An arginine on a helix of the target, a thiol-disulfide isomerase from Cyanophyceae, stood out at this site: the starting binder, a minibinder of 85 residues, met it with both backbone hydrogen bonds and a salt bridge. All structures and binding effects described here were predicted by computer, not measured in a laboratory.

Target sequence: MSIFDRKSQPPSSHQSPNQEVLDYLAKQEMETYVLRLYVASNSLRSMRAIQRIQKLCEERLPGRYELEIVDIYQDPERLEQDQVFAVPTLIKQLPPPLQRLIGDMTDMDKLISCLDI

Starting binder: MKGEEFLKELEELMKEYFVVTLSDAGDEEISEEERKELDEIVEKYGGKKFKSKFNGYGFEDVEVPSLIIVIPKKYEEEVLKIILQ

Structure prediction before any mutation:
Amino acid sequence: MSIFDRKSQPPSSHQSPNQEVLDYLAKQEMETYVLRLYVASNSLRSMRAIQRIQKLCEERLPGRYELEIVDIYQDPERLEQDQVFAVPTLIKQLPPPLQRLIGDMTDMDKLISCLDI
Amino acid sequence: MKGEEFLKELEELMKEYFVVTLSDAGDEEISEEERKELDEIVEKYGGKKFKSKFNGYGFEDVEVPSLIIVIPKKYEEEVLKIILQ
Repeated sequence: MSIFDRKSQPPSSHQSPNQEVLDYLAKQEMETYVLRLYVASNSLRSMRAIQRIQKLCEERLPGRYELEIVDIYQDPERLEQDQVFAVPTLIKQLPPPLQRLIGDMTDMDKLISCLDI
Repeated sequence: MKGEEFLKELEELMKEYFVVTLSDAGDEEISEEERKELDEIVEKYGGKKFKSKFNGYGFEDVEVPSLIIVIPKKYEEEVLKIILQ
């Protein structure tokens, strides 16, 4: 038996193949990003932030994010409840740590760095 | 005018016009480029621009420098394409 013949070794897991797939799926679910973007729907900066964040999520987090758009004109109580003092504001709820970013989301390198994506 | 009254008047305007707002937000003051963008849209589509000290978000009596433009609603899709390039 040698380290040079990896094809003759059993699968890397001694568990059933179903368990290996289930473990993979559970890990994927735990890495899902939960994001909220607080906007004012007629604000220039908010409209741009929505487009930019949607694009960023599809490019960097395909199938791994949930994004909620919170329009303060439709749900004004959310500002006080979530302690949002400016729009647009992006909040990363998951994964920890919680991050808040204010602005029109033009600096993609800052977004990627701050959100750790 | 209170923020709730401003928001209600804004909603009524949006029934007949495409309305775009732009406000200072913390350290992000309205830029000259943003001002020029709104001016160009207003001129191209026959709109009007207003200055306001109240942008309608937040329900405190806090004045925030704001620009509001109104455009005939028939041009909404064209203006959105320009804004969202």

That arginine, R45, bonded to the backbone of binder residues S23, E28 and E29 and paired with binder E34. Nearby, the binder's first strand ran along target N42 and L44, its first helix rested against target Y73, and its third helix covered target L44, M47 and R48. Each mutant was compared with the working design, the best one up to that point.

## T21P and N55G

In the T21P, N55G mutant, the predicted interaction was greatly weakened. Binder T21, in the first strand, had made backbone-to-backbone hydrogen bonds with target N42 and L44, while the binder's loop residue N55 only grazed target Y73. The mutant could not be placed reliably, and this pair alone could not assign the blame.

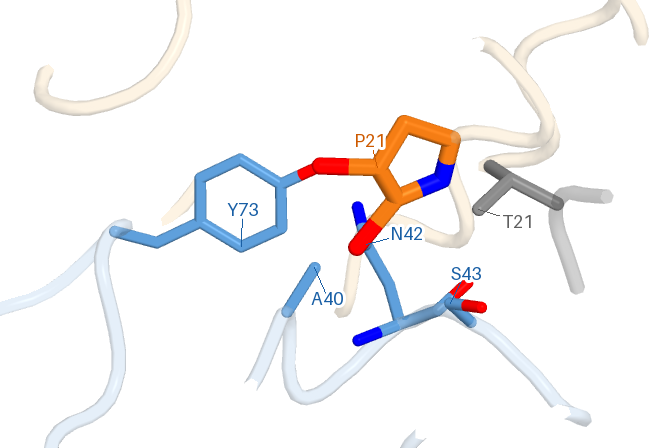
T21P beside target A40, N42, S43 and Y73, with the old side chain gray, the new one orange and target residues blue. These views use one predicted model apiece and draw its polar contacts as dashes; a bond that most other predictions lack is treated as absent in the text.

## F59N

Relative to the working design, F59N made the modelled interaction neither stronger nor weaker. Neither side chain at this binder loop position held a consistent target contact, and F59 stayed.

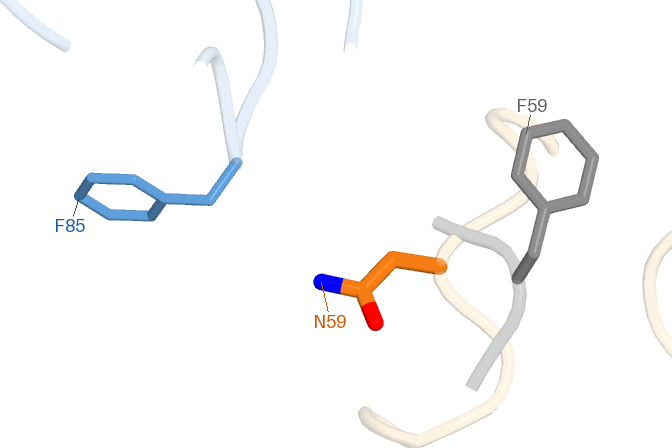
F59N near target F85, with the old binder laid onto the new pose.

## T21P

With T21P alone, the binder was expected to bind far less tightly. Again no dependable placement emerged, so proline was damaging without N55G. It lacks an amide hydrogen and restricts the backbone, which probably disrupted the strand's pairing with target N42 and L44.

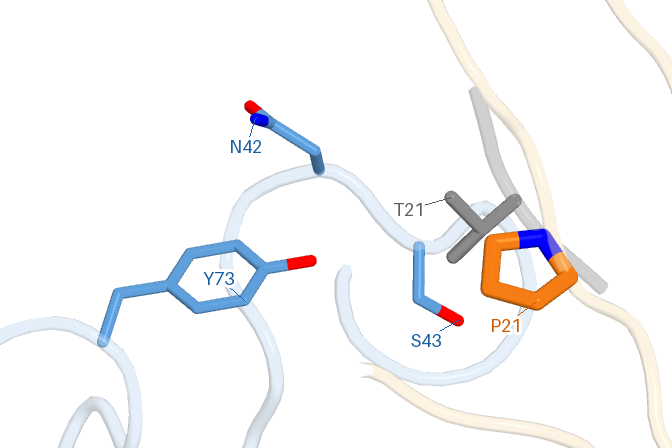
T21P with target N42, S43 and Y73.

## L7W and E11M

Predicted binding held steady with L7W and E11M, both in the binder's first helix. Tryptophan leaned on target Y73 as leucine had, and neither residue at position 11 engaged the target consistently. The extra nonpolar surface apparently added little, and neither mutation was kept.

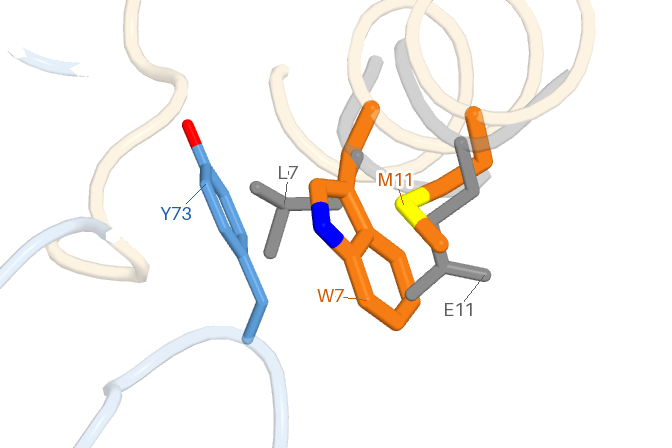
L7W and E11M near target Y73.

## L84V

In the L84V mutant, the computed interaction was preserved. In the binder's third helix, L84 had lain against target M47 and R48, with a backbone hydrogen bond to Q51. Valine touched M47 and Q51, while binder F18 also reached M47, perhaps compensating for the shorter side chain. Leucine stayed.

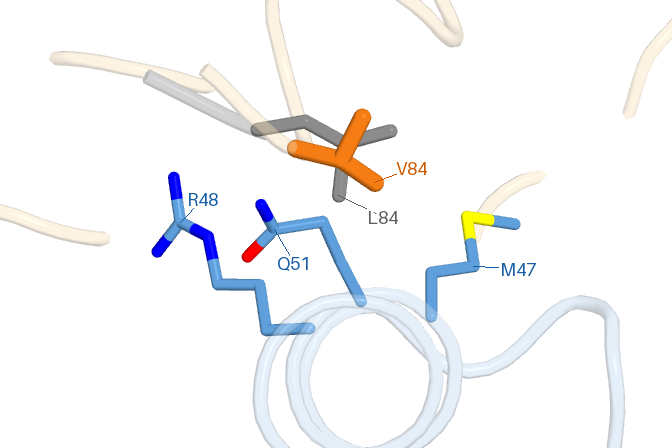
L84V with target M47, R48 and Q51.

## V19I and A25H

Together, V19I and A25H made the predicted interaction weaker than the working design's. Binder strand position 19 kept its backbone bond to target N42. In the following loop, alanine had brushed target R45 and V87, whereas histidine brushed A86 and V87. These small differences did not explain the loss.

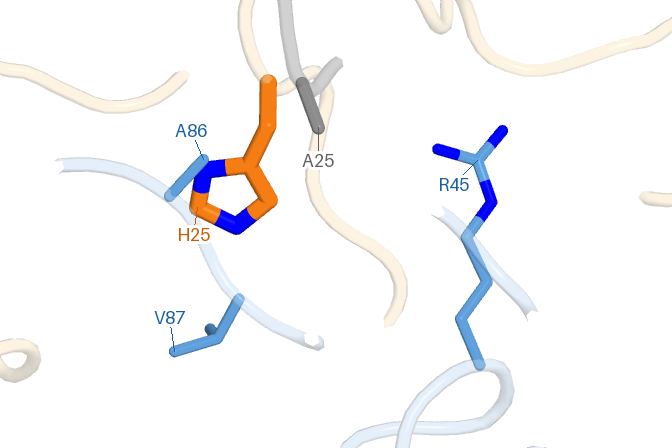
A25H near target R45, A86 and V87.

## E28I

With E28I, the binder was expected to bind more tightly. This loop position kept its backbone hydrogen bond to target R45 but no longer put a negative charge beside target D104. Relief of that repulsion was the likely benefit, and the mutant became the working design.

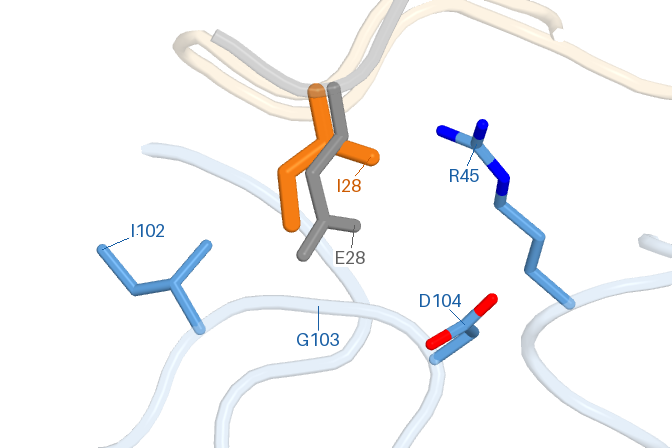
E28I among target R45, I102, G103 and D104.

## L10I and D39E

Modelled binding improved with L10I and D39E, and both were carried forward. In the binder's first helix, L10 by then had no consistent contact, and isoleucine only skimmed target N42 and Y73. Position 39, in the second helix, had no lasting contact either way.

Elsewhere, binder E11 settled against target Y73 and binder L38 against target L44, while binder V19 lost its bond to N42. The helices may have seated better, though neither mutation could be credited alone.

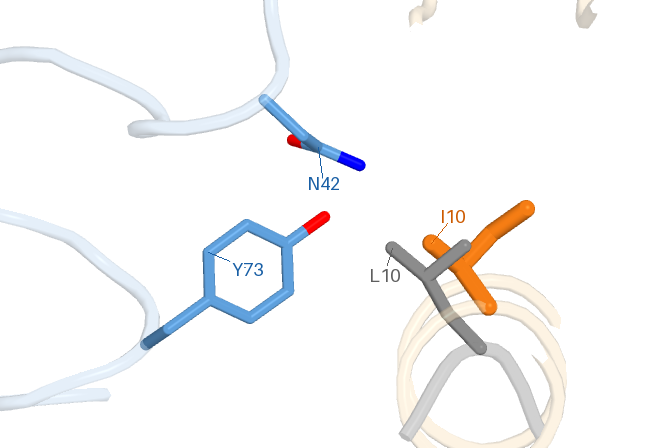
L10I near target N42 and Y73, with the old binder superposed on the new pose.

## Y57E and I83L

In the Y57E, I83L mutant, the predicted interaction was weakened. The binder's loop tyrosine had rested on target A40, I72 and V87, whereas glutamate contacted and hydrogen-bonded to target S43. Binder position 83, in the third helix, kept its contact with target L44 and its backbone bond to R48.

Binder L80 gained target M47, but binder I28 lost its bond to R45 and L38 left L44. Replacing a ring with a charge beside a nonpolar patch was a plausible cause, though it was not isolated.

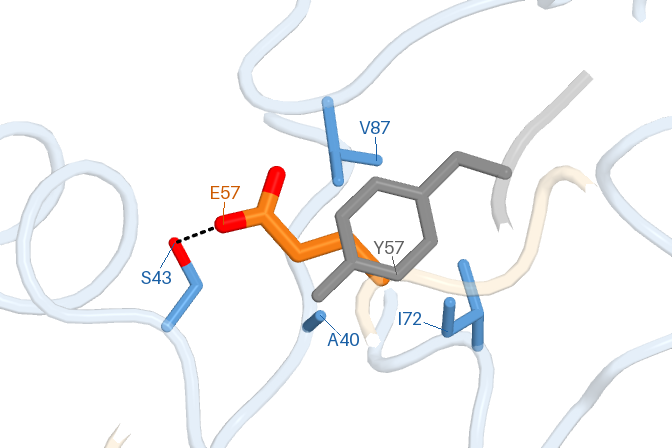
Y57E with target A40, S43, I72 and V87, the old binder overlaid on the new pose.

## L84H

Relative to the working design, L84H made the computed interaction far weaker. Leucine had nestled against target M47, R48 and Q51, and with histidine the binder found no convincing position. Since valine had been tolerated earlier, this spot seemed to prefer an aliphatic side chain to a polar ring.

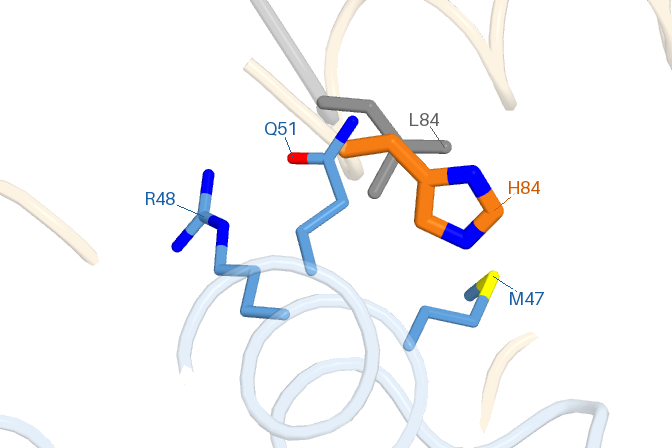
L84H with target M47, R48 and Q51, the mutant laid onto the earlier design's pose.

## L7Y and G58A

With L7Y and G58A, the binder was expected to bind less tightly. Binder L7 had touched target I72 and Y73; tyrosine kept Y73, lost I72 and hydrogen-bonded to Q74. Binder loop position 58 made no regular contact in either form, but its neighbour Y57 lost target V87. Either the larger ring or a stiffer loop could have been responsible.

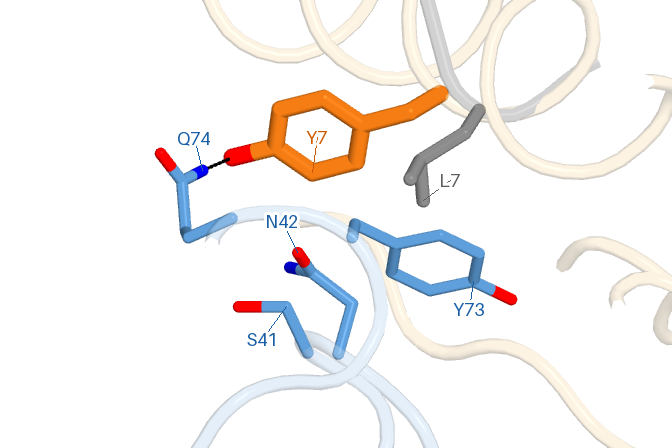
L7Y near target S41, N42, Y73 and Q74, with the old binder laid onto the new pose.

## E29A and Y57K

Predicted binding deteriorated sharply with E29A and Y57K. Both binder loop positions disengaged, 29 from its backbone bond to target R45 and 57 from target A40, I72 and V87. The binder shifted, its L22 and S23 losing R45 and its L38 losing L44. New contacts, from binder E34 to target R48 and binder V62 to target V87, evidently did not compensate. A charge at 57 was again suspect, but again it came with another mutation.

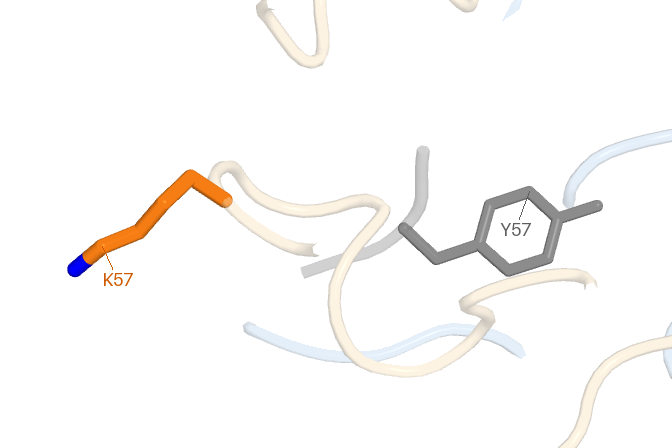
Y57K, with the old binder overlaid on the new pose and no target residue near enough to draw.

## F6Y and S52W

In the F6Y, S52W mutant, the modelled interaction was strengthened, and both mutations joined the working design. Neither position, in the binder's first helix and second strand respectively, held a target contact before or after. However, binder Y57 gained target L79 and A86, and binder I83 gained M47, while binder M14 lost N42. The effect was presumably indirect, perhaps through the binder's internal packing.

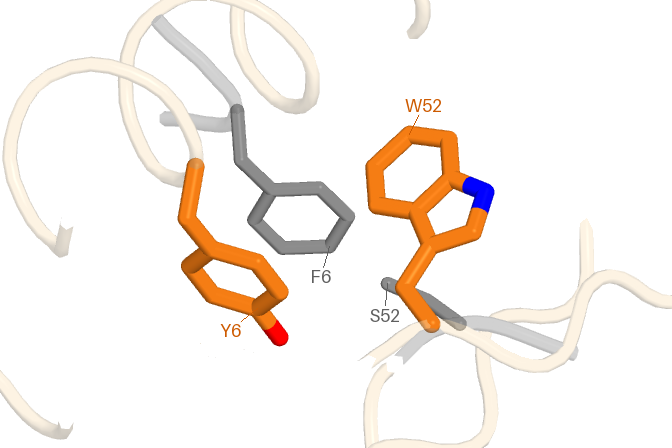
F6Y and S52W, with no target residue close enough to show.

## I28N and I83W

Compared with the working design, I28N with I83W made the predicted interaction far weaker. Asparagine kept the backbone bond to target R45 and the contact with G103, but lost isoleucine's packing against R45. Tryptophan kept target L44 but gave up M47 and the backbone bond to R48.

Binder L84 gained a backbone bond to target Q51, yet binder A25, L38 and F59 lost target G103, L44 and E80, respectively. Polarity at 28, bulk at 83 or both may have loosened the fit.

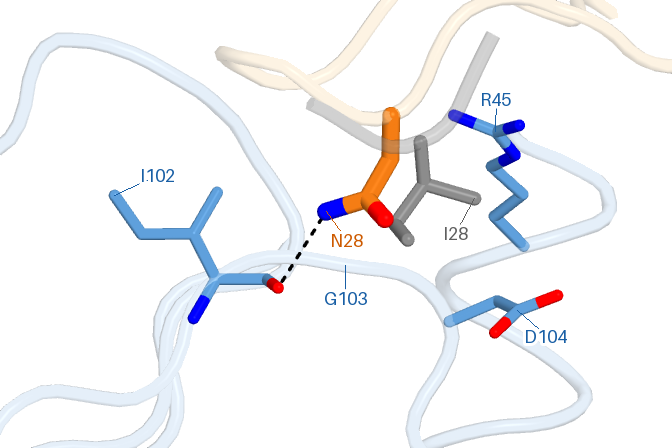
I28N among target R45, I102, G103 and D104.

## E34R

With E34R, the binder was expected to bind much less tightly. From the second helix, E34 had touched target L44 and formed a salt bridge with R45, despite lying near target D104. The mutant had no trustworthy placement. Reversing the charge probably turned attraction to R45 into repulsion, outweighing any benefit near D104.

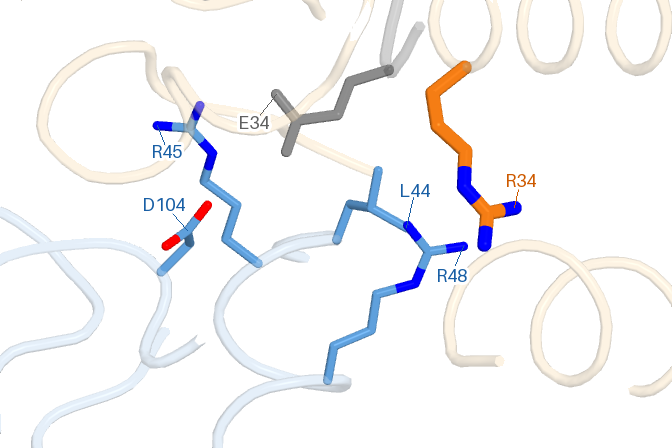
E34R with target L44, R45, R48 and D104, the mutant superposed on the earlier design's pose.

## T21H

Computed binding deteriorated with T21H. Histidine preserved the strand's backbone bonds to target N42 and L44, added hydrogen bonds to the backbone of S41 and S43, and pressed against N42 and S43. Binder M14 and V19 regained N42, and V20 regained M47.

However, binder A25 lost target G103, and binder I28 lost its packing against R45 and G103. Accommodating the larger side chain seemed to cost more at the loop than it gained along the strand.

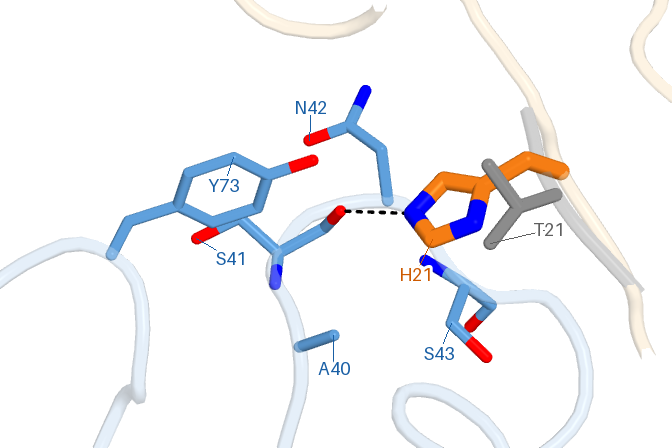
T21H with target A40, S41, N42, S43 and Y73.

## The final design

The best design was the one reached with F6Y and S52W, which also carried E28I, L10I and D39E. It was predicted to bind far better than the starting binder, and its interface was modelled with confidence.

Final binder: MKGEEYLKEIEELMKEYFVVTLSDAGDIEISEEERKELEEIVEKYGGKKFKWKFNGYGFEDVEVPSLIIVIPKKYEEEVLKIILQ

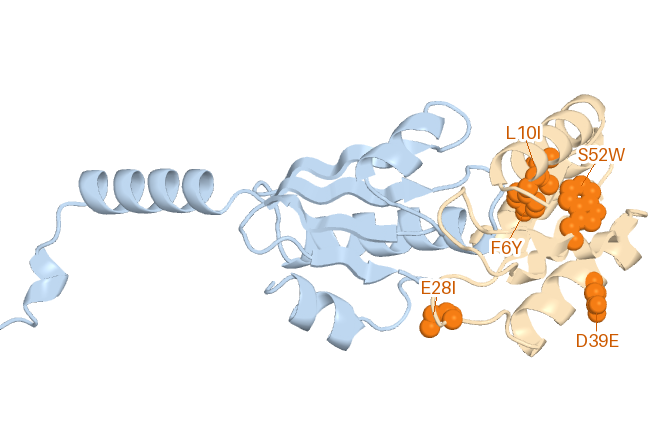
The whole final complex, with the target pale blue, the binder pale orange and side chains that differ from the start as orange spheres.

The predictions favored a binder strand paired with target N42 and L44, with threonine at position 21 rather than histidine or, above all, proline. Around target R45 they favored backbone bonds from binder positions 23, 28 and 29, with nonpolar isoleucine at 28 instead of an acid beside target D104. Binder E34 and E37 answered the charges of target R45 and R48, and arginine at 34 was a substitution to avoid.

Much of the remaining modelled interface was nonpolar. Binder L7 and I10 met target Y73, while aliphatic I83 and L84 covered the target helix around L44, M47 and R48. Binder Y57 lay across target I72, L79 and F85 to V87. Binder F59 also ended up against target L79, E80 and Q83 to F85, although replacing it earlier had made no clear difference. The predictions disfavored histidine at 84 and, on the weaker evidence of paired mutations, a charge at 57 or tryptophan at 83.